# Designing a minibinder against the FMN reductase NtaB

The target is FMN reductase (NADH) NtaB from Alphaproteobacteria.

Target sequence: MHATITTEPDLIDARKLRDVFGSFATGVTVVTSIGENGAPVGLVVNSFSSVSLDPPQILWSIGLSSPSHKAFCTHPGFAVNVMGADHKDETMRFCTPSEDKFKDVDWWAGNHGVPVLSNAVATLECETEKRIVSGDHEIFIGRVLRVDSRDAAPLIFHRGQFAQLGQSL

Starting binder sequence: SAYDALSPEDQRRYDEARAAIGDPDALARALMKVVERYADVVGEDEVFSLMIDGPSELQMEYFVENLLEALYERSQQ

Predicted starting complex, target first:
């Protein structure tokens, strides 16, 4: 592996680090909110994690350079939309440029007017409770207000690729 | 240089990506044009991987540097 040879002893090669992170298989979410102009915003996220059951809390993170970052900092609410295996194309719309990422997306307005995606296999409607800048990202801790889910297969992301959930062990 | 070895069309693709550093939406647009032309240089999943969780400027710079190298290697085949 070329990357492991070229790094100094005290530095971790960024490409190697991203490859190692990718070994941790995740679901895929779209985190939604409302921008300052009242328009919906959405960002594809795989940094989602549970934090607490009592009180009910979750976390996720966003790059400080993201154009959506300010919306998540200024609007009190957001939703986490866990994406299903059947909706890879809808998920890709949220990381592909368009004039309106929500144009052909079926959604409804939840708490704080925040979009909730109809095709999600699970949704968590949240309020931001705490934000922590850490390196090149900001971590958001959210208080969970409402949840919903349905019995459907999740979209998986692993080693930089979309994948399907295999058979249960 | 690696840039000088590229076709004029690939120089234009690289230039668009370079100019888009700092703007994830513009960069994604530029990279998808490469995906459409050369899936073996940049895959759709690689663009997704860059954009997830909102990329930093450093992440975008690294990706564009790698794009130049990949286009160059392809031009030598």
């Amino acid at each position: 592996m070329h990357a492991t040879i070229t790094t100094e002893p005290d530095l971790i090669d960024a490409r190697k680090l991203r490859d190692v992170f990718g070994s941790f298989a995740t679901g895929v979410t779209v985190v939604t909110s409302i921008g300052e102009n009242g328009a919906p915003v959405g960002l594809v996220v795989n940094s989602f994690s549970s934090v607490s059951l009592d009180p009910p809390q979750i976390l996720w993170s966003i790059g400080l350079s993201s154009p959506s970052h300010k919306a998540f900092c200024t609007h009190p609410g957001f939703a986490v939309n866990v994406m299903g295996a059947d909706h890879k194309d809808e998920t890709m719309r949220f990381c592909t440029p368009s004039e309106d990422k929500f144009k052909d997306v079926d959604w409804w307005a939840g708490n704080h007017g925040v979009p909730v995606l109809s095709n999600a296999v699970a949704t968590l409607e949240c309020e931001t409770e705490k934000r922590i800048v850490s390196g090149d990202h900001e971590i958001f801790i959210g208080r969970v207000l409402r949840v919903d889910s349905r019995d459907a297969a999740p979209l998986i992301f692993h080693r930089g690729q979309f994948a399907q959930l295999g058979q249960s062990l | 240089s690696a840039y000088d070895a590229l076709s004029p069309e690939d120089q234009r693709r690289y230039d668009e990506a370079r100019a888009a550093i700092g703007d994830p939406d513009a960069l994604a647009r530029a990279l998808m044009k490469v995906v459409e032309r050369y899936a073996d240089v940049v895959g759709e999943d690689e663009v997704f991987s860059l954009m997830i969780d909102g990329p930093s400027e450093l992440q975008m710079e690294y990706f564009v540097e790698n794009l130049l190298e990949a286009l160059y290697e392809r031009s030598q085949q």

All structures and effects described here are computed predictions, plausible but untested by experiment.

Step 1. Built from the starting design, the Phe48Ala variant is predicted to be the stronger binder. Phe48, on the binder's third helix, lies against target Val44, Thr91, Met92, Cys95, Phe157 and Phe162. Alanine keeps only Met92 and Cys95, but binder Ile52 now reaches Phe162, and binder Pro24 and Asp25 meet target Ser65 and Pro67. The ring may have been too bulky to let its neighbours settle. This variant becomes the parent, the design on which changes are tried.

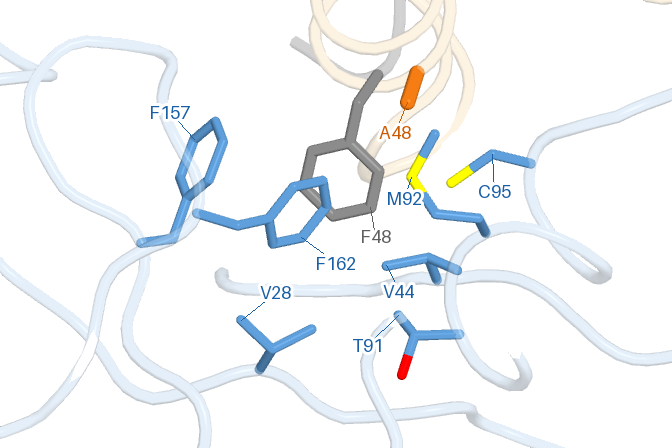
Phe48Ala, with the old side chain in gray, the new one in orange and target residues, including Met92, Cys95 and Phe162, in blue. Each close-up shows one of several predicted models, with close polar atoms joined by dashes; only those that persist from model to model count as bonds in the text.

Step 2. With Ser49Leu, the binder is expected to grip the target less well. Ser49, also on helix 3, sits against target Phe157 and Gly160, and its backbone hydrogen-bonds to Arg18. The leucine variant cannot be placed reliably, so crowding is only a guess at the cause. Serine stays.

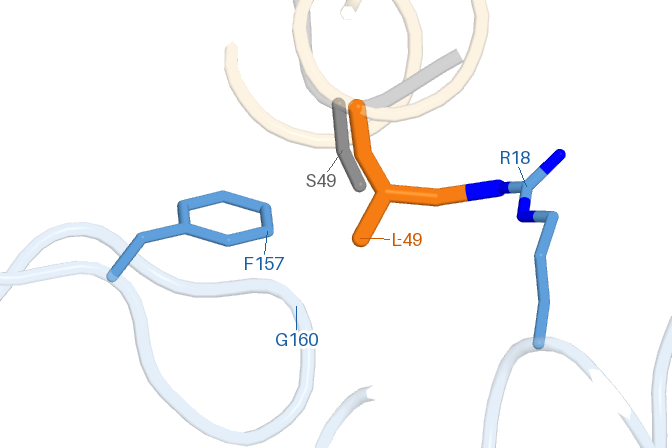
Ser49Leu beside target Arg18, Phe157 and Gly160.

Step 3. Relative to the parent, Tyr62Leu makes a better binder in the model. On helix 4, the tyrosine covers target Ala14 and Arg15, whereas leucine touches just Ala14. Binder Glu65 gains a salt bridge to Arg15, though binder Asp25 leaves target Pro67. The smaller side chain perhaps frees the arginine to pair with an acid. Leu62 is carried forward.

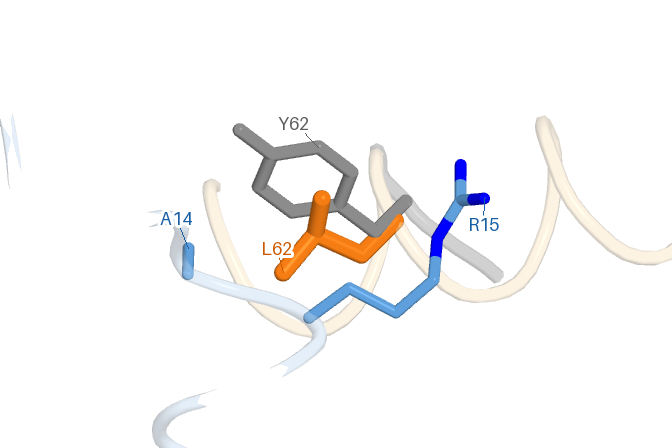
Tyr62Leu beside target Ala14 and Arg15.

Step 4. For Ile52Lys with Leu62Lys, the predicted strength of binding falls sharply. In the parent, Ile52, in the loop after helix 3, nestles against target Val44, Val45, Asn46 and Phe157, while Leu62 rests on target Ala14. The variant has no trustworthy bound structure. Putting charges on these largely nonpolar surfaces is probably costly, but either lysine could be responsible, and neither is kept.

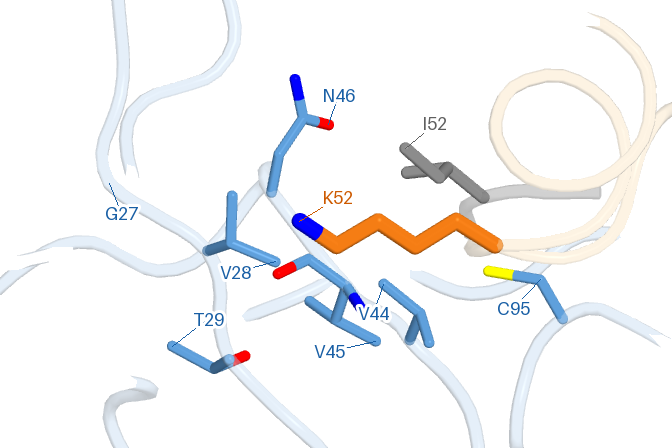
Ile52Lys, laid onto the parent's pose, with target Val44, Val45, Asn46 and Cys95.

Step 5. The variant carrying Asp45Asn and Phe63Tyr is modelled as a stronger binder than its parent. Binder residue 45, on helix 3, trades a salt bridge with target Lys88 for contact with Gln161. On helix 4, Tyr63 leans on target Arg18, which the phenylalanine only grazed. Binder Val47, Met51 and Asp53 also gain packing against target Met92, Cys95 and Ser47, respectively. The closer fit may outweigh the lost charge pair, although the credit cannot be divided. Both changes join the parent.

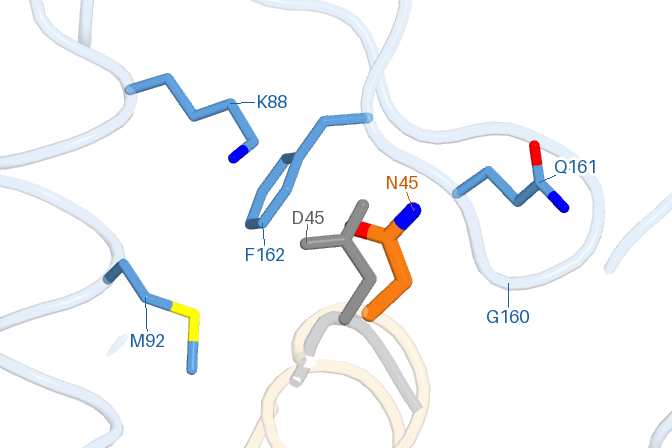
Asp45Asn among target Lys88, Met92, Gln161 and Phe162.

Step 6. With Asp53Glu and Leu58Val, the computed grip is far worse. The binder's Asp53 ties its loop to the target through hydrogen bonds to the backbones of Val44, Asn46, Ser47 and Gly63, and to the Ser47 and His137 side chains. Glutamate loses all of these and lies against target Arg18. On helix 4, Val58 scarcely reaches target Ala14, where leucine sat. The acid's extra methylene is the likelier culprit, since hydrogen bonds need precise geometry, but it is not tested alone. The parent stands.

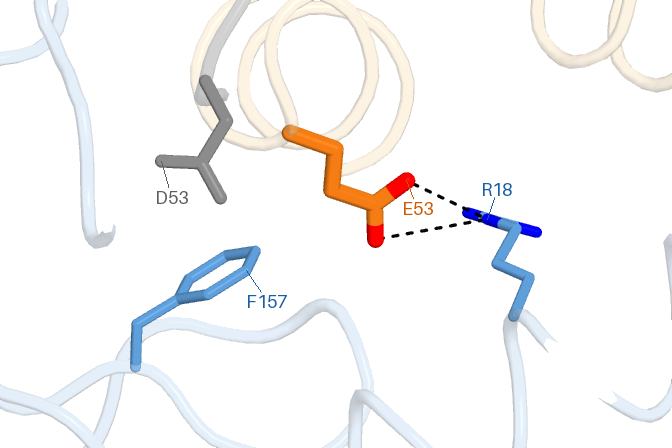
Asp53Glu with target Arg18 and Phe157, the old binder laid onto the new pose.

Step 7. Relative to the parent, Ser49Arg with Ile52Phe gives a poorer predicted binder. Binder Arg49 forms a salt bridge with target Asp19 and hydrogen bonds with Arg18, but also brings its positive charge close to that arginine. Binder Phe52 picks up target Cys95 and Phe162 and loses Val45, while binder Asn45, Val47 and Asp53 each give up some packing. Repulsion or bulk may cost more than the new contacts return. Both changes are dropped.

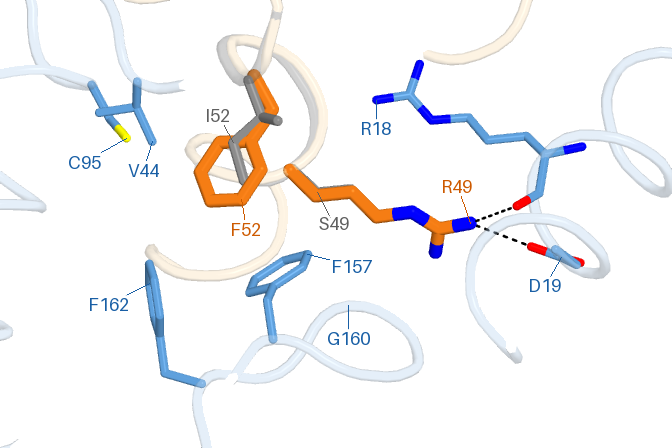
Ile52Phe and Ser49Arg with target Arg18, Asp19, Val44, Phe157 and Phe162.

Step 8. For Ala28Tyr with Asn66Asp, the modelled strength of binding grows. On helix 2, alanine touches only target Pro97, whereas tyrosine spans Thr96 and Pro97 and hydrogen-bonds to the threonine. On helix 4, Asp66 replaces a hydrogen bond to target Arg15 with salt bridges to both Arg15 and Arg18, a natural match for this basic patch. Binder Asn45 also moves from target Gln161 to Lys88 and Phe162. Either change could account for the gain, and both are carried forward.

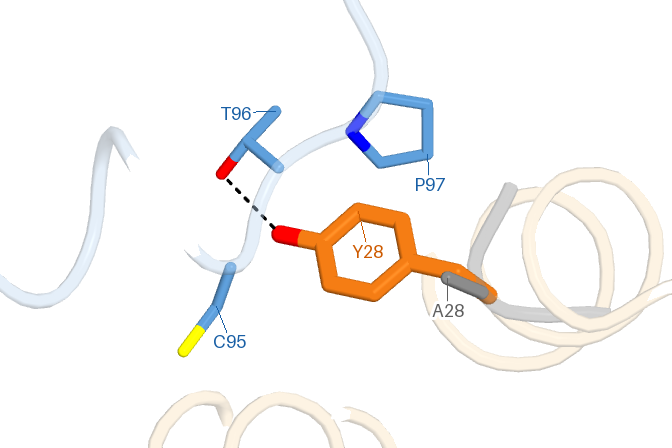
Ala28Tyr beside target Cys95, Thr96 and Pro97.

Step 9. Built from this new parent, the Tyr63Glu variant is predicted to be much the weaker binder. Binder Tyr63 by now only brushes target Arg18, and glutamate finds no lasting partner despite its complementary charge. Farther away, binder Tyr28 leaves target Thr96 and meets Pro67. The local contacts do not explain so large a loss. Tyr63 stays.

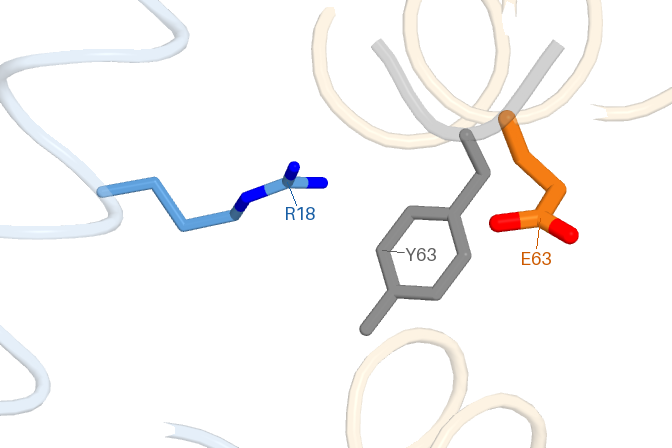
Tyr63Glu beside target Arg18.

Step 10. With Ile52Val and Glu65Lys, the binder is expected to hold the target less tightly. Valine keeps the isoleucine's target partners, Val44, Val45, Asn46 and Phe157, and binder residue 65 only skims target Arg15 in either form. The contacts thus offer no explanation, though a looser fit or a positive charge near the arginine could contribute. The parent is unchanged.

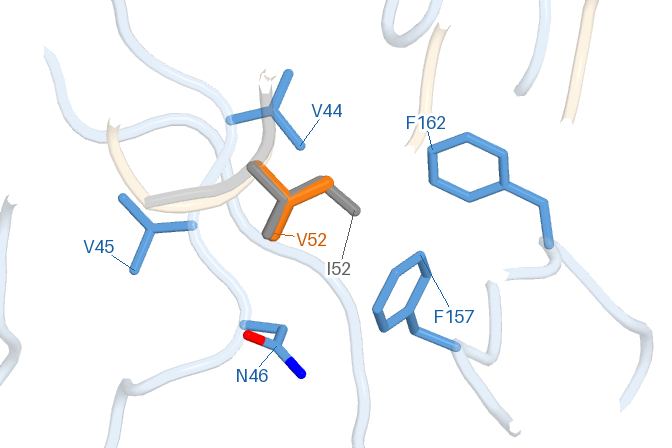
Ile52Val among target Val44, Val45, Asn46 and Phe157.

Step 11. Compared with the parent, Met51Val with Gln59Ser makes a far poorer binder in the model. Binder residue 51, at the end of helix 3, still touches target Cys95, and residue 59 loses only a glancing contact with target His137. The whole binder shifts, however, taking its Asn45 off target Lys88 and Phe162 and its Ala48 off Cys95. A beta-branched valine may suit the helix poorly, but the serine cannot be excluded. Neither is kept.

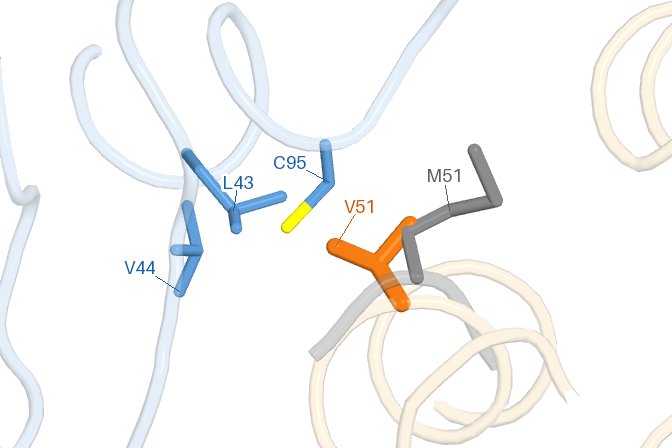
Met51Val beside target Leu43, Val44 and Cys95.

Step 12. For Asp53Asn with Leu62Phe, predicted binding weakens. Binder Asn53 preserves most of the loop's hydrogen bonds but loses target His137 and Val45. Binder Phe62 keeps target Ala14 and Arg15 and loses Arg18. The binder also moves, and its Tyr28 parts from target Thr96. A neutral amide may suit the target's backbone less well than a carboxylate, or a ring at 62 may be unwelcome, as step 3 suggests. The parent stands.

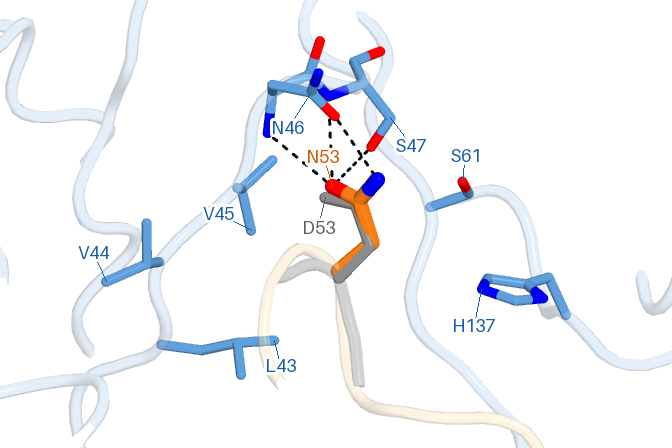
Asp53Asn among target Val44, Val45, Asn46, Ser47 and His137.

Step 13. The Arg29Ile variant is computed to bind about as strongly as its parent. Both side chains, on helix 2, make only marginal contact with target Pro97, which probably explains why such different chemistry matters so little. Arg29 is retained.

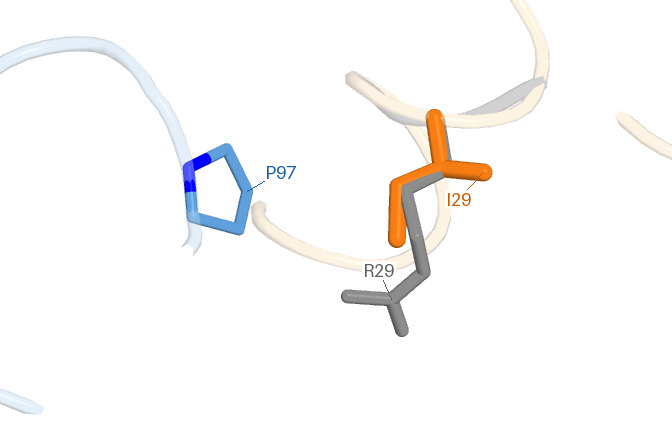
Arg29Ile beside target Pro97.

Step 14. With Glu65Ile and Asp66Gly, the modelled grip is far worse. Binder residue 65 remains at the fringe of target Arg15, but glycine abolishes the salt bridges from position 66 to Arg15 and Arg18. The binder shifts, and its Tyr28 again loses target Thr96. The missing charge pairs, perhaps with glycine loosening helix 4, are the likely cause, although the two changes are not separated. Both are discarded.

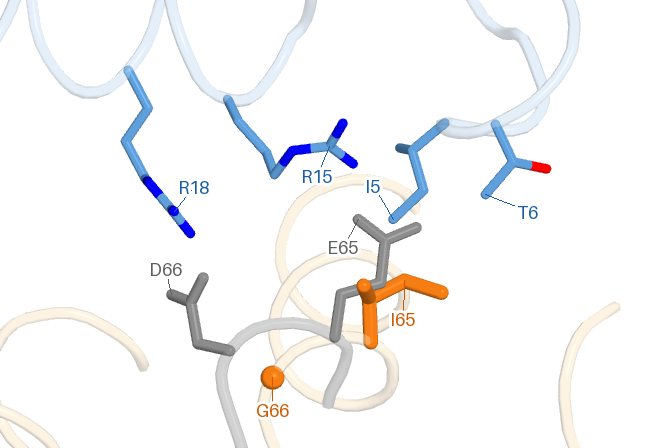
Glu65Ile and Asp66Gly with target Ile5, Thr6, Arg15 and Arg18.

Step 15. Relative to the parent, Asn45Leu is predicted to make a much poorer binder. The asparagine hydrogen-bonds to target Lys88 and rests against Phe162. Leucine cannot form that bond and turns to target Met92, while the binder repositions and its Glu44 loses contact with the same methionine. This site seems to need a polar group, and Asn45 stays.

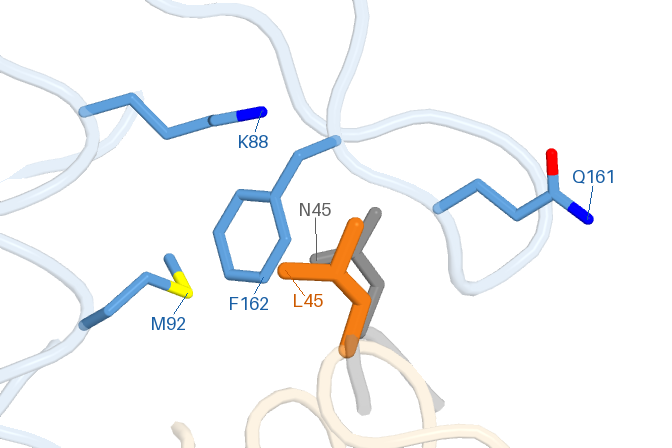
Asn45Leu among target Lys88, Met92, Gln161 and Phe162.

Step 16. For the Ala48Trp variant, the expected strength of binding declines. Tryptophan keeps the alanine's contacts with target Met92 and Cys95 and adds Phe162. Binder Asn45, however, loses target Phe162 and Lys88 and bonds to Gln161 instead. As in step 1, a large ring here appears to make its contacts at its neighbours' expense. Alanine is kept.

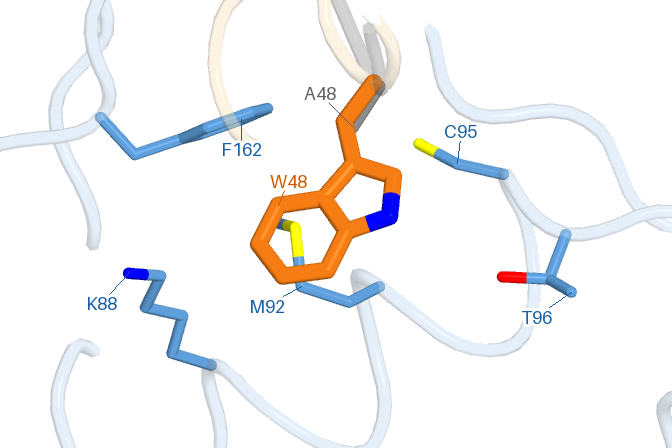
Ala48Trp among target Lys88, Met92, Cys95 and Phe162.

The best design is the one from step 8, which carries Ala28Tyr, Asp45Asn, Phe48Ala, Tyr62Leu, Phe63Tyr and Asn66Asp. It is predicted to bind far better than the start, and its interface is modelled with confidence.

Final binder sequence: SAYDALSPEDQRRYDEARAAIGDPDALYRALMKVVERYADVVGENEVASLMIDGPSELQMELYVEDLLEALYERSQQ

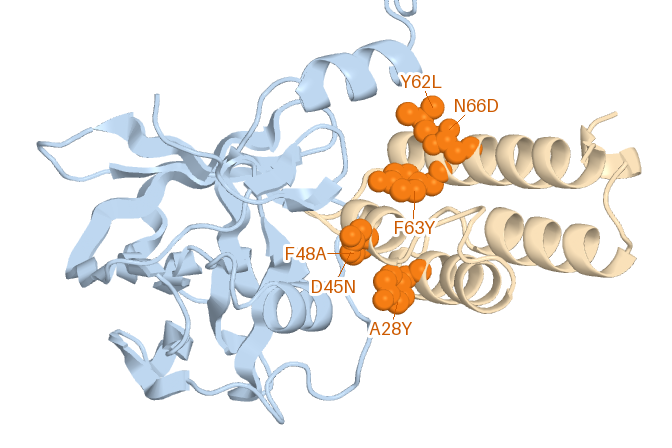
The final complex, with the target in pale blue, the binder in pale orange and the side chains that differ from the start as orange spheres.

Against this target, the predictions favor a binder loop with Ile52 on the nonpolar surface around target Val44 and Phe157, and Asp53 hydrogen-bonded to target Asn46 and Ser47. Binder Gly54 and Ser56, never varied here, add bonds to target Gly63 and Asp136. On helix 3 they favor small residues at 48 and 49, a polar asparagine at 45 facing target Lys88, and probably methionine at 51. Helix 4 does best with leucine at 62, tyrosine at 63 and an acid at 66 facing target Arg15 and Arg18, supported by binder Glu69. On helix 2, Tyr28 covers target Thr96 and Pro97, while neighbouring position 29 appears tolerant. The preferences at 28, 51, 52, 53 and 66 rest on paired changes and are less certain. The predictions argue against large rings at 48 or 62, leucine at 45 or 49 and glutamate at 63, and they suggest caution with even conservative replacements of the binder's Ile52 and Asp53.